The target, a fungal YjgF-like protein: MVYVSGSLGIDPSTGRFVEGTVADRTDQIFRNISAILQEAGSSLKNIVKVNIFLTDMSNFQIMNEAYAKNIPEGVKPVRTCVAVKELPFGSDVEIECIAALDAV

The starting binder, an antibody Fv: VH: QVQLVQSGAEVKKPGASVKLSCKASGFDLSDYAISWVRQAPGQGLEWMGEIITLFGKTNYAQKFQGRVTITADTSTSTAYMELSSLRSEDTAVYYCARESALSTSKDGNYLYYILDSWGQGTLVTVSS VL: DIQMTQSPSSLSASVGDKVTITCHASQGINPALAWYQQKPGKAPKPLIYAASHLLSGVPSRFSGGGSGADYTLTISSLQPEDFATYYCQQLKYKSPTFGQGTKVEIK

The predicted pose of the binder on its target:
Amino acid sequence: MVYVSGSLGIDPSTGRFVEGTVADRTDQIFRNISAILQEAGSSLKNIVKVNIFLTDMSNFQIMNEAYAKNIPEGVKPVRTCVAVKELPFGSDVEIECIAALDAV
Amino acid sequence: QVQLVQSGAEVKKPGASVKLSCKASGFDLSDYAISWVRQAPGQGLEWMGEIITLFGKTNYAQKFQGRVTITADTSTSTAYMELSSLRSEDTAVYYCARESALSTSKDGNYLYYILDSWGQGTLVTVSS
Amino acid sequence: DIQMTQSPSSLSASVGDKVTITCHASQGINPALAWYQQKPGKAPKPLIYAASHLLSGVPSRFSGGGSGADYTLTISSLQPEDFATYYCQQLKYKSPTFGQGTKVEIK
């Protein structure tokens, strides 16, 4: 099992949040998670649990549209989404996940 | 309580180097960027550079490229700025500041940066 | 680097006056603009982010506006504690540059 700690919508080459809305940061989070999983011998298709943290639940629908585009077809991971007071760097969204390793 | 506490005043001769510290408390240093900003006597604010601590990535103003080094030690919650080849015009108060993003809570939460917490400043005097 | 030009460089006003400070960026900064207040011998204090959004604890007599390359800070009714130097800063582009400052003096 691969445990991916909370990821933010930060472009690793710049260290800055990607411009745009919470959807754009969600897309970047999944790019970051995908890179971590691939290096660990896994992939987005192997995610079994996702925790999503928002600073404002009014962003749920916009975040969820981006989330849905990034999750591969097939069996969807179980998911929790909650509101929190604040996130690192002043982010508006943070996502962590647990993934199985690729087939042995 | 978010707080940045800086090291004490320094007196240096031209050509020397100075290394200033900025100790963070009330937040995790690895979750934020730290900027360094200086102010010569009677002058305005001048951004020198930053470190994005999680990645160890630094960005420097062109004016200071080659003379400034910004580092962070997350285990001690301390950021550092070293300025080499000091000149009398480097006499200034040097501030560290936490850089964070804030949302405008509209149309999907656009994020905008600000230096939201500042250290008390450290005077560096460069004289013969 | 983006040049930030404040106007005026200094001004004098009476308690109760409306004060307006302008900040011009050498190119559009997509309201990624902050305002800071600095009193003598003290670190700058953040006032406004995203051109118009007040930080917590900032009195409502402060307001910000503008877009593109041109921004304003307004103090609707100047108070004695508002004697300070005010700085704008763009944070859209790397080297997030400051304006040269505007000194507000109370008559």
């Amino acid at each position: 099992m691969v445990y991916v700690s909370g990821s933010l919508g930060i472009d690793p080459s710049t260290g800055r949040f990607v411009e745009g809305t919470v959807a754009d940061r969600t897309d970047q989070i999944f790019r970051n998670i995908s890179a971590i999983l691939q290096e660990a011998g896994s992939s987005l298709k192997n995610i079994v649990k996702v925790n999503i943290f928002l600073t404002d639940m009014s962003n749920f629908q916009i975040m969820n549209e981006a989330y849905a585009k990034n999750i591969p077809e097939g069996v969807k991971p179980v998911r929790t989404c909650v509101a929190v007071k604040e996130l690192p760097f002043g982010s508006d969204v943070e996502i962590e996940c647990i993934a199985a390793l690729d087939a042995v | 309580q978010v707080q940045l506490v800086q090291s004490g005043a320094e007196v240096k001769k031209p050509g020397a180097s100075v290394k200033l510290s900025c100790k963070a408390s009330g937040f995790d240093l690895s979750d934020y960027a730290i900027s360094w900003v200086r102010q010569a006597p009677g002058q305005g604010l001048e951004w020198m550079g930053e470190i994005i601590t999680l990645f160890g990535k630094t960005n420097y103003a062109q004016k200071f490229q080659g003379r400034v080094t910004i580092t962070a030690d997350t285990s001690t919650s301390t950021a550092y700025m070293e300025l080499s080849s000091l000149r009398s015009e480097d006499t200034a108060v040097y501030y560290c500041a936490r850089e964070s993003a804030l949302s405008t809570s509209k149309d999907g939460n656009y994020l905008y940066y600000i230096l939201d917490s500042w250290g008390q400043g450290t005077l560096v005097t460069v004289s013969s | 680097d983006i040049q930030m030009t404040q106007s005026p460089s200094s001004l004098s006003a009476s308690v109760g006056d409306k004060v307006t400070i302008t900040c011009h960026a050498s190119q559009g900064i997509n309201p990624a603009l902050a305002w800071y207040q600095q009193k003598p011998g003290k670190a700058p204090k953040p006032l406004i982010y995203a051109a118009s959004h007040l930080l917590s604890g900032v009195p409502s007599r402060f307001s910000g506006g503008g877009s593109g390359a041109d921004y304003t800070l307004t103090i609707s009714s100047l108070q004695p504690e508002d004697f300070a130097t005010y700085y704008c800063q763009q944070l859209k582009y790397k080297s997030p540059t400051f304006g040269q400052g505007t000194k507000v003096e109370i008559k």

The site consisted mostly of target loops, one running from Ile10 to Thr21 and another from Leu87 to Asp92, with helices contributing Val22, Arg25 and Asn59. It offered the aromatic rings of Phe17 and Phe89, the charges of Arg16 and Glu19, and exposed backbone for hydrogen bonding.

Binder residues carry H: for the heavy chain or L: for the light chain, and target residues have no prefix. Numbering is sequential along each chain. Each round made a replacement in the template, the best design so far. All structures and effects on binding were computed, and none was tested at the bench.

## Round 1: H:Ile52Leu

H:Ile52, in CDR-H2, rested against Gly15 and Phe89. Carrying leucine there, the binder was predicted to bind worse than the template. The variant could not be placed reliably on the target, so its contacts were unknown. Leucine is the same size but branches farther from the backbone, suggesting that shape mattered.

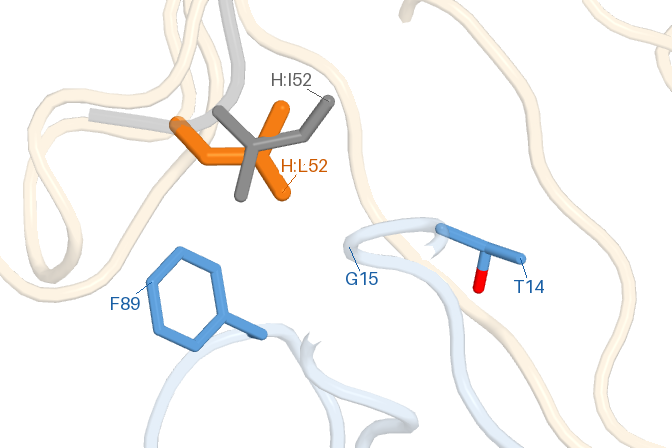
H:Ile52Leu, with the old side chain in gray, the new one in orange, and target residues Thr14, Gly15 and Phe89 in blue. In every panel, a dashed line is a polar contact in that particular model; the discussion ignores those that don't recur across predictions.

## Round 2: H:Tyr110Gln

In CDR-H3, H:Tyr110 lay against Gly20 and Thr21. Per the model, glutamine probably boosted affinity, and this variant became the template.

H:Gln110 touched Glu19 and hydrogen-bonded to the Gly20 backbone through both its own backbone and its side chain. A flexible amide may have suited this polar stretch better than a ring, outweighing the contacts lost between H:Phe55 and Pro12 and between H:Asn109 and Asp92.

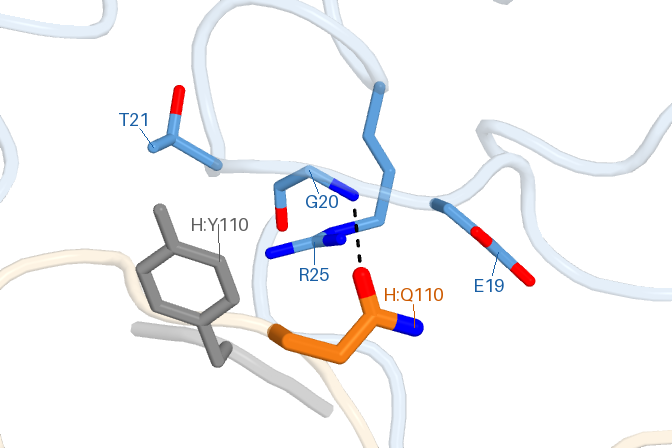
H:Tyr110Gln beside Glu19, Gly20, Thr21 and Arg25.

## Round 3: H:Ser103Lys

H:Ser103, also in CDR-H3, had no lasting contact with the target. With lysine in its place, modeled binding moved sharply downward from the template. No trustworthy pose emerged to explain why, though a long, charged side chain might have disturbed the loop's shape.

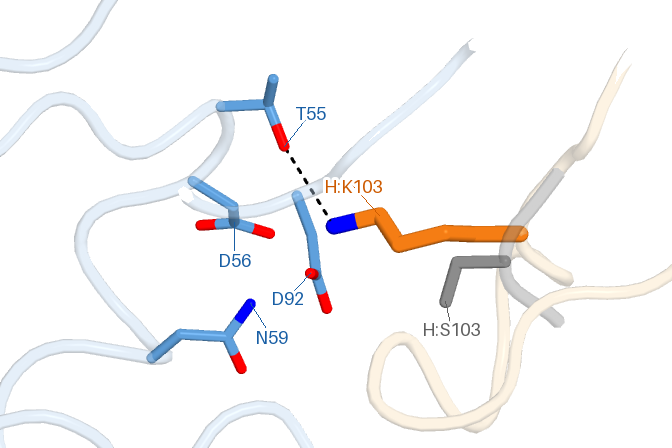
H:Ser103Lys with Thr55, Asp56, Asn59 and Asp92.

## Round 4: L:Ala32Phe

L:Ala32 sat in CDR-L1 without consistently touching the target. Swapped into the template, phenylalanine impaired predicted binding. The new ring reached Glu19, the salt-bridge partner of L:Lys92. Covering a carboxylate with a nonpolar group may have cost more in lost hydration than the contact returned.

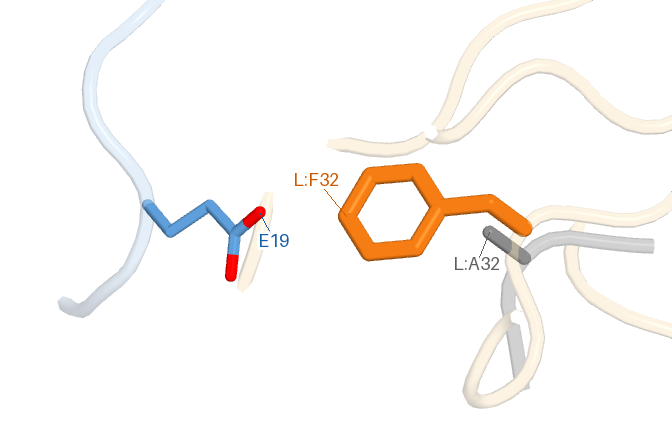
L:Ala32Phe next to Glu19.

## Round 5: H:Ile52Leu

This replacement returned on the template containing H:Gln110, where H:Ile52 still met Gly15 and Phe89. As I read the prediction, it was a loss for binding. Leucine kept Gly15 but let go of Phe89, and H:Lys57 lost contact with Thr14. The shifted branch apparently fitted less well between the two target loops.

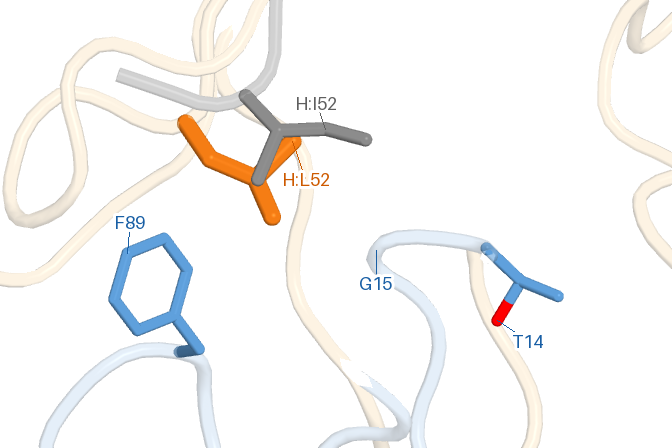
H:Ile52Leu among Thr14, Gly15 and Phe89.

## Round 6: H:Asn109Asp

In the template, H:Asn109 of CDR-H3 hydrogen-bonded to Arg25 through its backbone. With aspartate, the binder was expected to bind better, and the replacement was carried forward.

The same backbone bond remained and nothing new appeared, so the contacts did not explain the gain. The added negative charge may have been attracted to Arg25, although no salt bridge was seen.

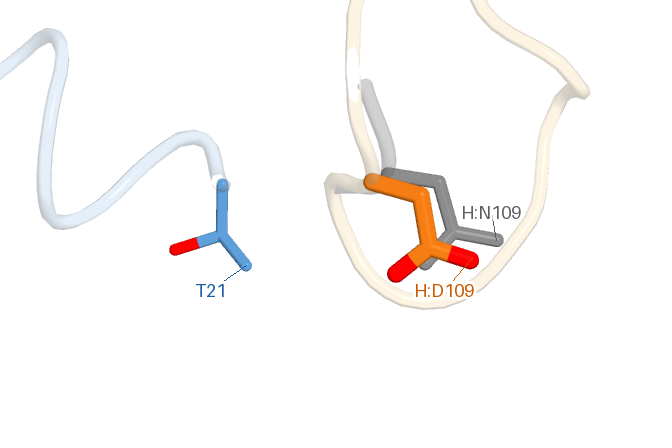
H:Asn109Asp shown with Thr21.

## Round 7: H:Lys57Ile

H:Lys57, in CDR-H2, hydrogen-bonded to the Ser13 backbone and leaned on Thr14. According to the model, isoleucine probably raised affinity, and it joined the template.

H:Ile57 kept the Thr14 contact and gave up the hydrogen bond. Such bonds are often worth little where water competes for them, and a compact nonpolar side chain may have been a better partner for threonine's methyl group.

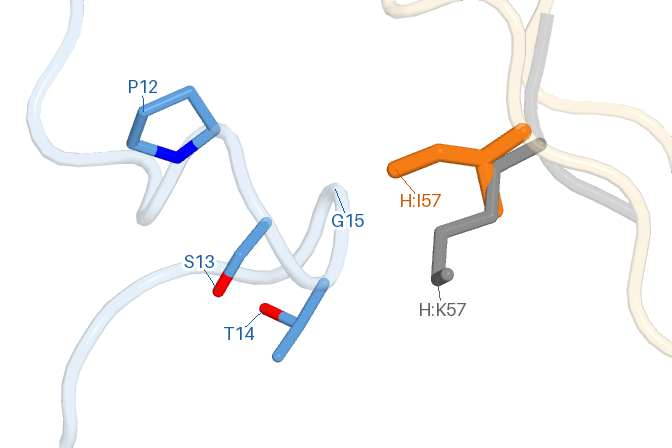
H:Lys57Ile alongside Pro12, Ser13, Thr14 and Gly15.

## Round 8: H:Ile52Leu

With H:Asp109 and H:Ile57 now in place, H:Ile52 still bridged Gly15 and Phe89. After the change to leucine, computed binding fell far below the template's. Only the Gly15 contact survived. Losing Phe89 was again the likely cause, though the contacts did not show why the penalty was larger here.

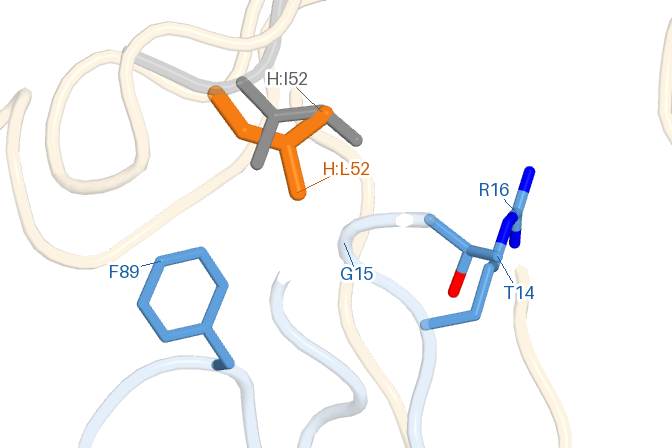
H:Ile52Leu with Thr14, Gly15, Arg16 and Phe89.

## Round 9: H:Asp31Asn

H:Asp31, in CDR-H1, sat against Pro88 and formed a backbone-to-backbone hydrogen bond with Phe89. Introducing asparagine left predicted binding about the same, so the template kept aspartate. Both interactions persisted, which suggested that neither depended on the negative charge.

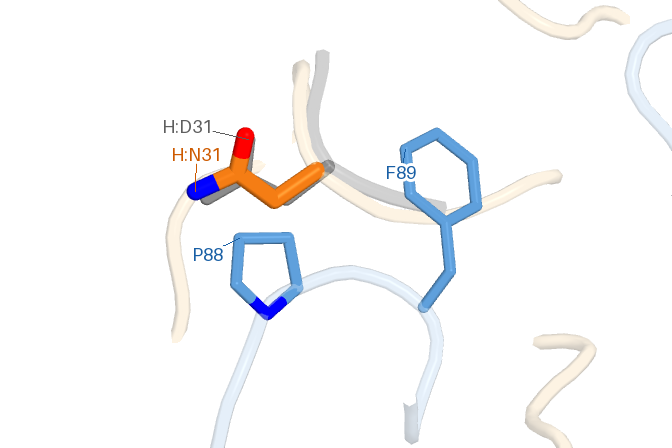
H:Asp31Asn beside Pro88 and Phe89.

## Round 10: H:Ala101Leu

H:Ala101, in CDR-H3, touched Phe17 while its backbone paired with that of Phe89. On my reading, leucine was a large loss for modeled binding.

It retained both interactions and added Gly90, but other contacts shifted: H:Leu111 traded Phe17 for Ser91, and H:Phe55 came away from Gly15. The extra bulk probably crowded a snug part of the interface.

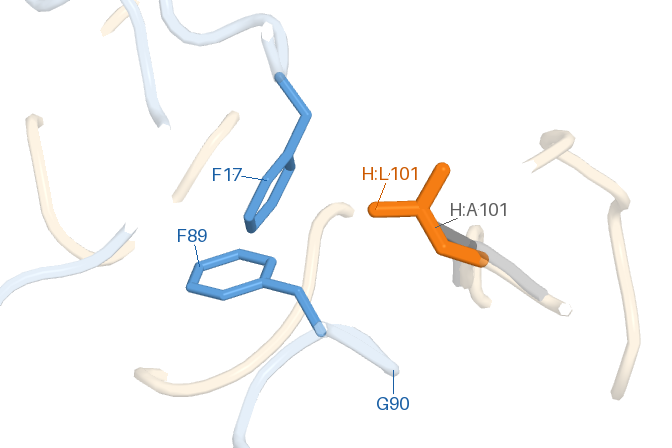
H:Ala101Leu among Phe17, Phe89 and Gly90.

## Round 11: H:Leu111Phe

H:Leu111, in CDR-H3, nestled against Phe17 and Arg25. Bearing phenylalanine instead, the binder was predicted to bind far worse than the template. Its position on the target was too uncertain to assign contacts. A broad, rigid ring may simply not have fitted the space that leucine occupied.

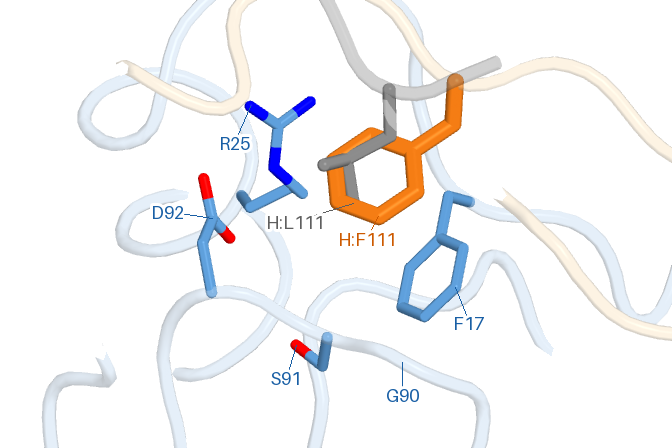
H:Leu111Phe with Phe17, Arg25, Gly90, Ser91 and Asp92.

## Round 12: H:Gly108Pro

The backbone of H:Gly108, in CDR-H3, hydrogen-bonded to the Val22 backbone and to Asn59. Per the model, proline probably lowered affinity by a wide margin. No dependable binding geometry was found. Proline lacks a backbone NH and restricts how the chain bends, and either property could have undermined those bonds.

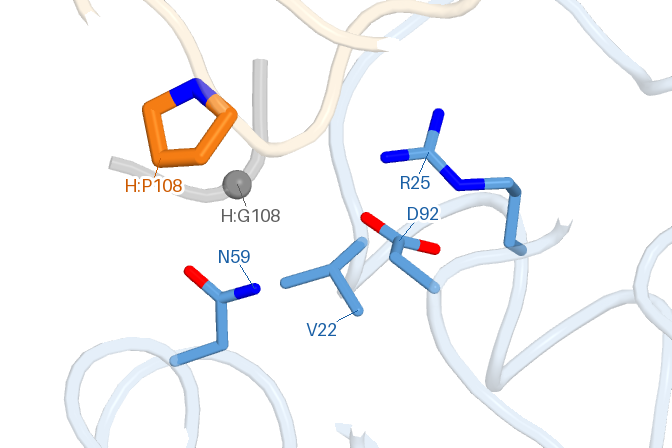
H:Gly108Pro laid onto the earlier design's pose, with Val22, Arg25, Asn59 and Asp92.

## Round 13: H:Tyr32Leu

H:Tyr32, in CDR-H1, pressed against Phe89. With leucine there, computed binding moved downward relative to the template. The new side chain only grazed Phe89, and H:Phe55 lost its contact with Gly15. Leucine presumably lacked the reach and flat surface that let tyrosine engage another aromatic ring.

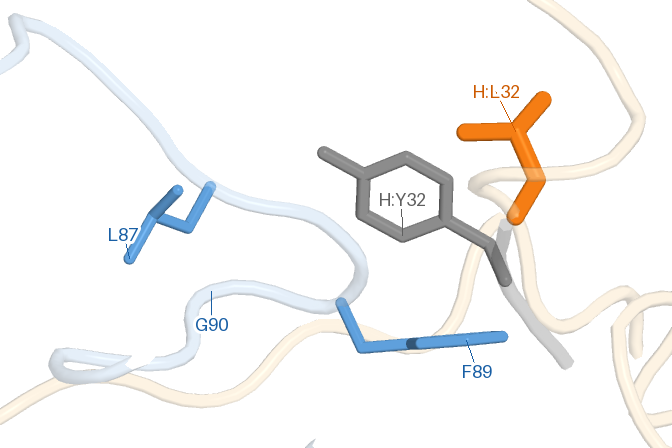
H:Tyr32Leu near Leu87, Phe89 and Gly90.

## Round 14: H:Tyr113Met

H:Tyr113, in CDR-H3, lay against Arg16 and Phe17 and hydrogen-bonded to the Phe17 backbone. Placed in the template, methionine weakened predicted binding.

It still touched Phe17, but the Arg16 contact and the hydrogen bond were gone. A new contact between H:Ala101 and Gly90 apparently could not make up for what the ring and hydroxyl had supplied.

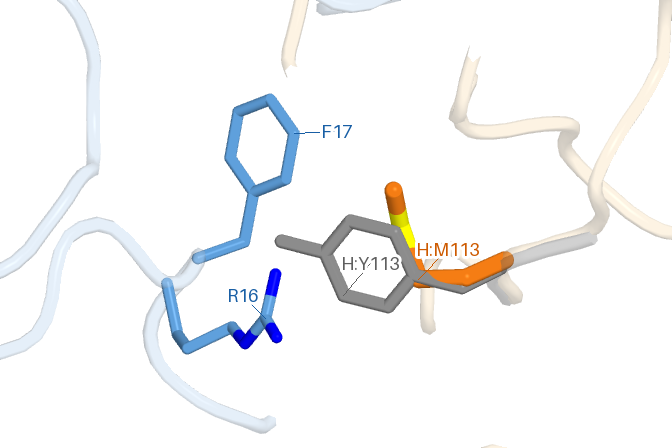
H:Tyr113Met beside Arg16 and Phe17.

## Round 15: H:Gly108Ile

Isoleucine replaced H:Gly108, whose backbone bonded to Val22 and Asn59. The way I saw it, the prediction amounted to a heavy loss for binding. As with proline, the complex could not be modeled with confidence. Together, the two results suggested that this spot needed glycine's small size, its backbone freedom, or both.

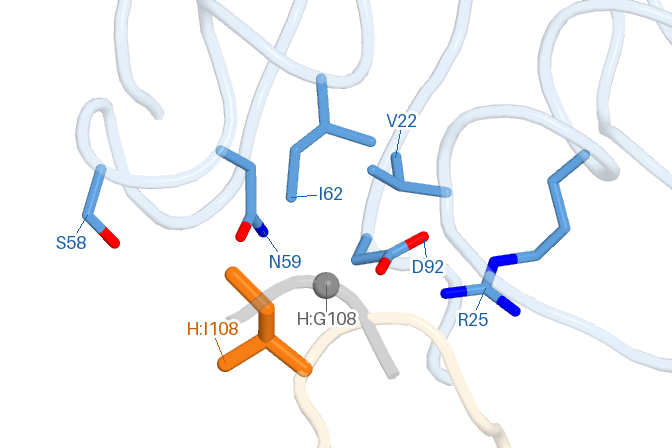
H:Gly108Ile laid onto the earlier design's pose, with Val22, Arg25, Ser58, Asn59, Ile62 and Asp92.

## Round 16: H:Leu54Ile

H:Leu54, in CDR-H2, rested on Phe89. Carrying isoleucine, the binder was expected to bind much like the template, which stayed unchanged.

H:Ile54 left Phe89 and just brushed Leu8, while H:Ala33 and H:Tyr113 picked up contacts with Phe89. Those gains may have offset the loss.

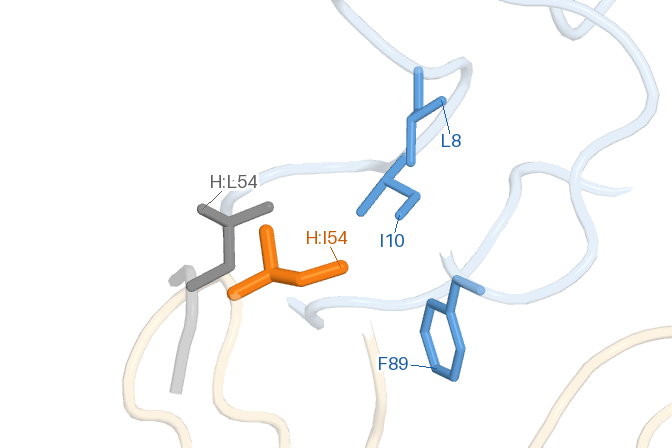
H:Leu54Ile with Leu8, Ile10 and Phe89.

## What the predictions favored

The best design combined H:Tyr110Gln, H:Asn109Asp and H:Lys57Ile. It was predicted to bind far better than the starting antibody, with a confidently modeled interface.

Its sequence: VH: QVQLVQSGAEVKKPGASVKLSCKASGFDLSDYAISWVRQAPGQGLEWMGEIITLFGITNYAQKFQGRVTITADTSTSTAYMELSSLRSEDTAVYYCARESALSTSKDGDQLYYILDSWGQGTLVTVSS VL: DIQMTQSPSSLSASVGDKVTITCHASQGINPALAWYQQKPGKAPKPLIYAASHLLSGVPSRFSGGGSGADYTLTISSLQPEDFATYYCQQLKYKSPTFGQGTKVEIK

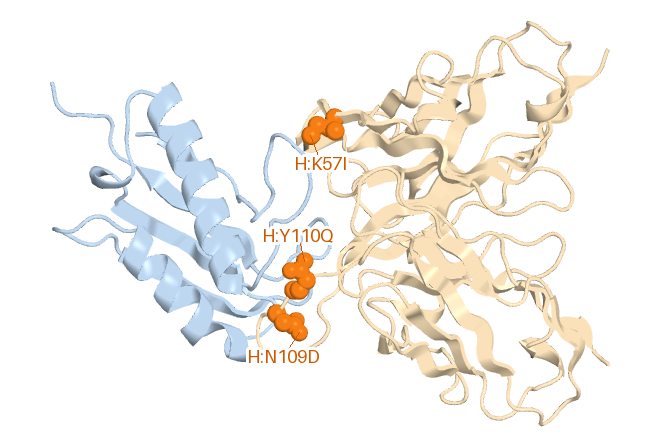
The whole final complex, with the target in pale blue, the binder in pale orange and the side chains that differ from the start as orange spheres.

The predictions favored a closely fitted nonpolar core around Phe17 and Phe89: isoleucine's particular branching at H:52, an aromatic ring at H:32, a small residue at H:101, leucine at H:111, and tyrosine at H:113 for both packing and hydrogen bonding. Glycine was preferred at H:108, where the backbone itself met the target. Salt bridges from H:Glu50 and H:Glu99 to Arg16, and from L:Lys92 to Glu19, were present in both the starting and final designs, but no round replaced those residues.

The modeled gains came from around that core: a polar amide at H:110 facing the Gly20 backbone, an acidic residue at H:109 near Arg25, and a branched nonpolar side chain at H:57 against Thr14. H:31 and H:54 each tolerated a close relative. The changes to avoid, by these predictions, were added bulk at H:101, H:108 or H:111, leucine at H:52 or H:32, methionine at H:113, lysine at H:103, and a nonpolar ring at L:32 against Glu19.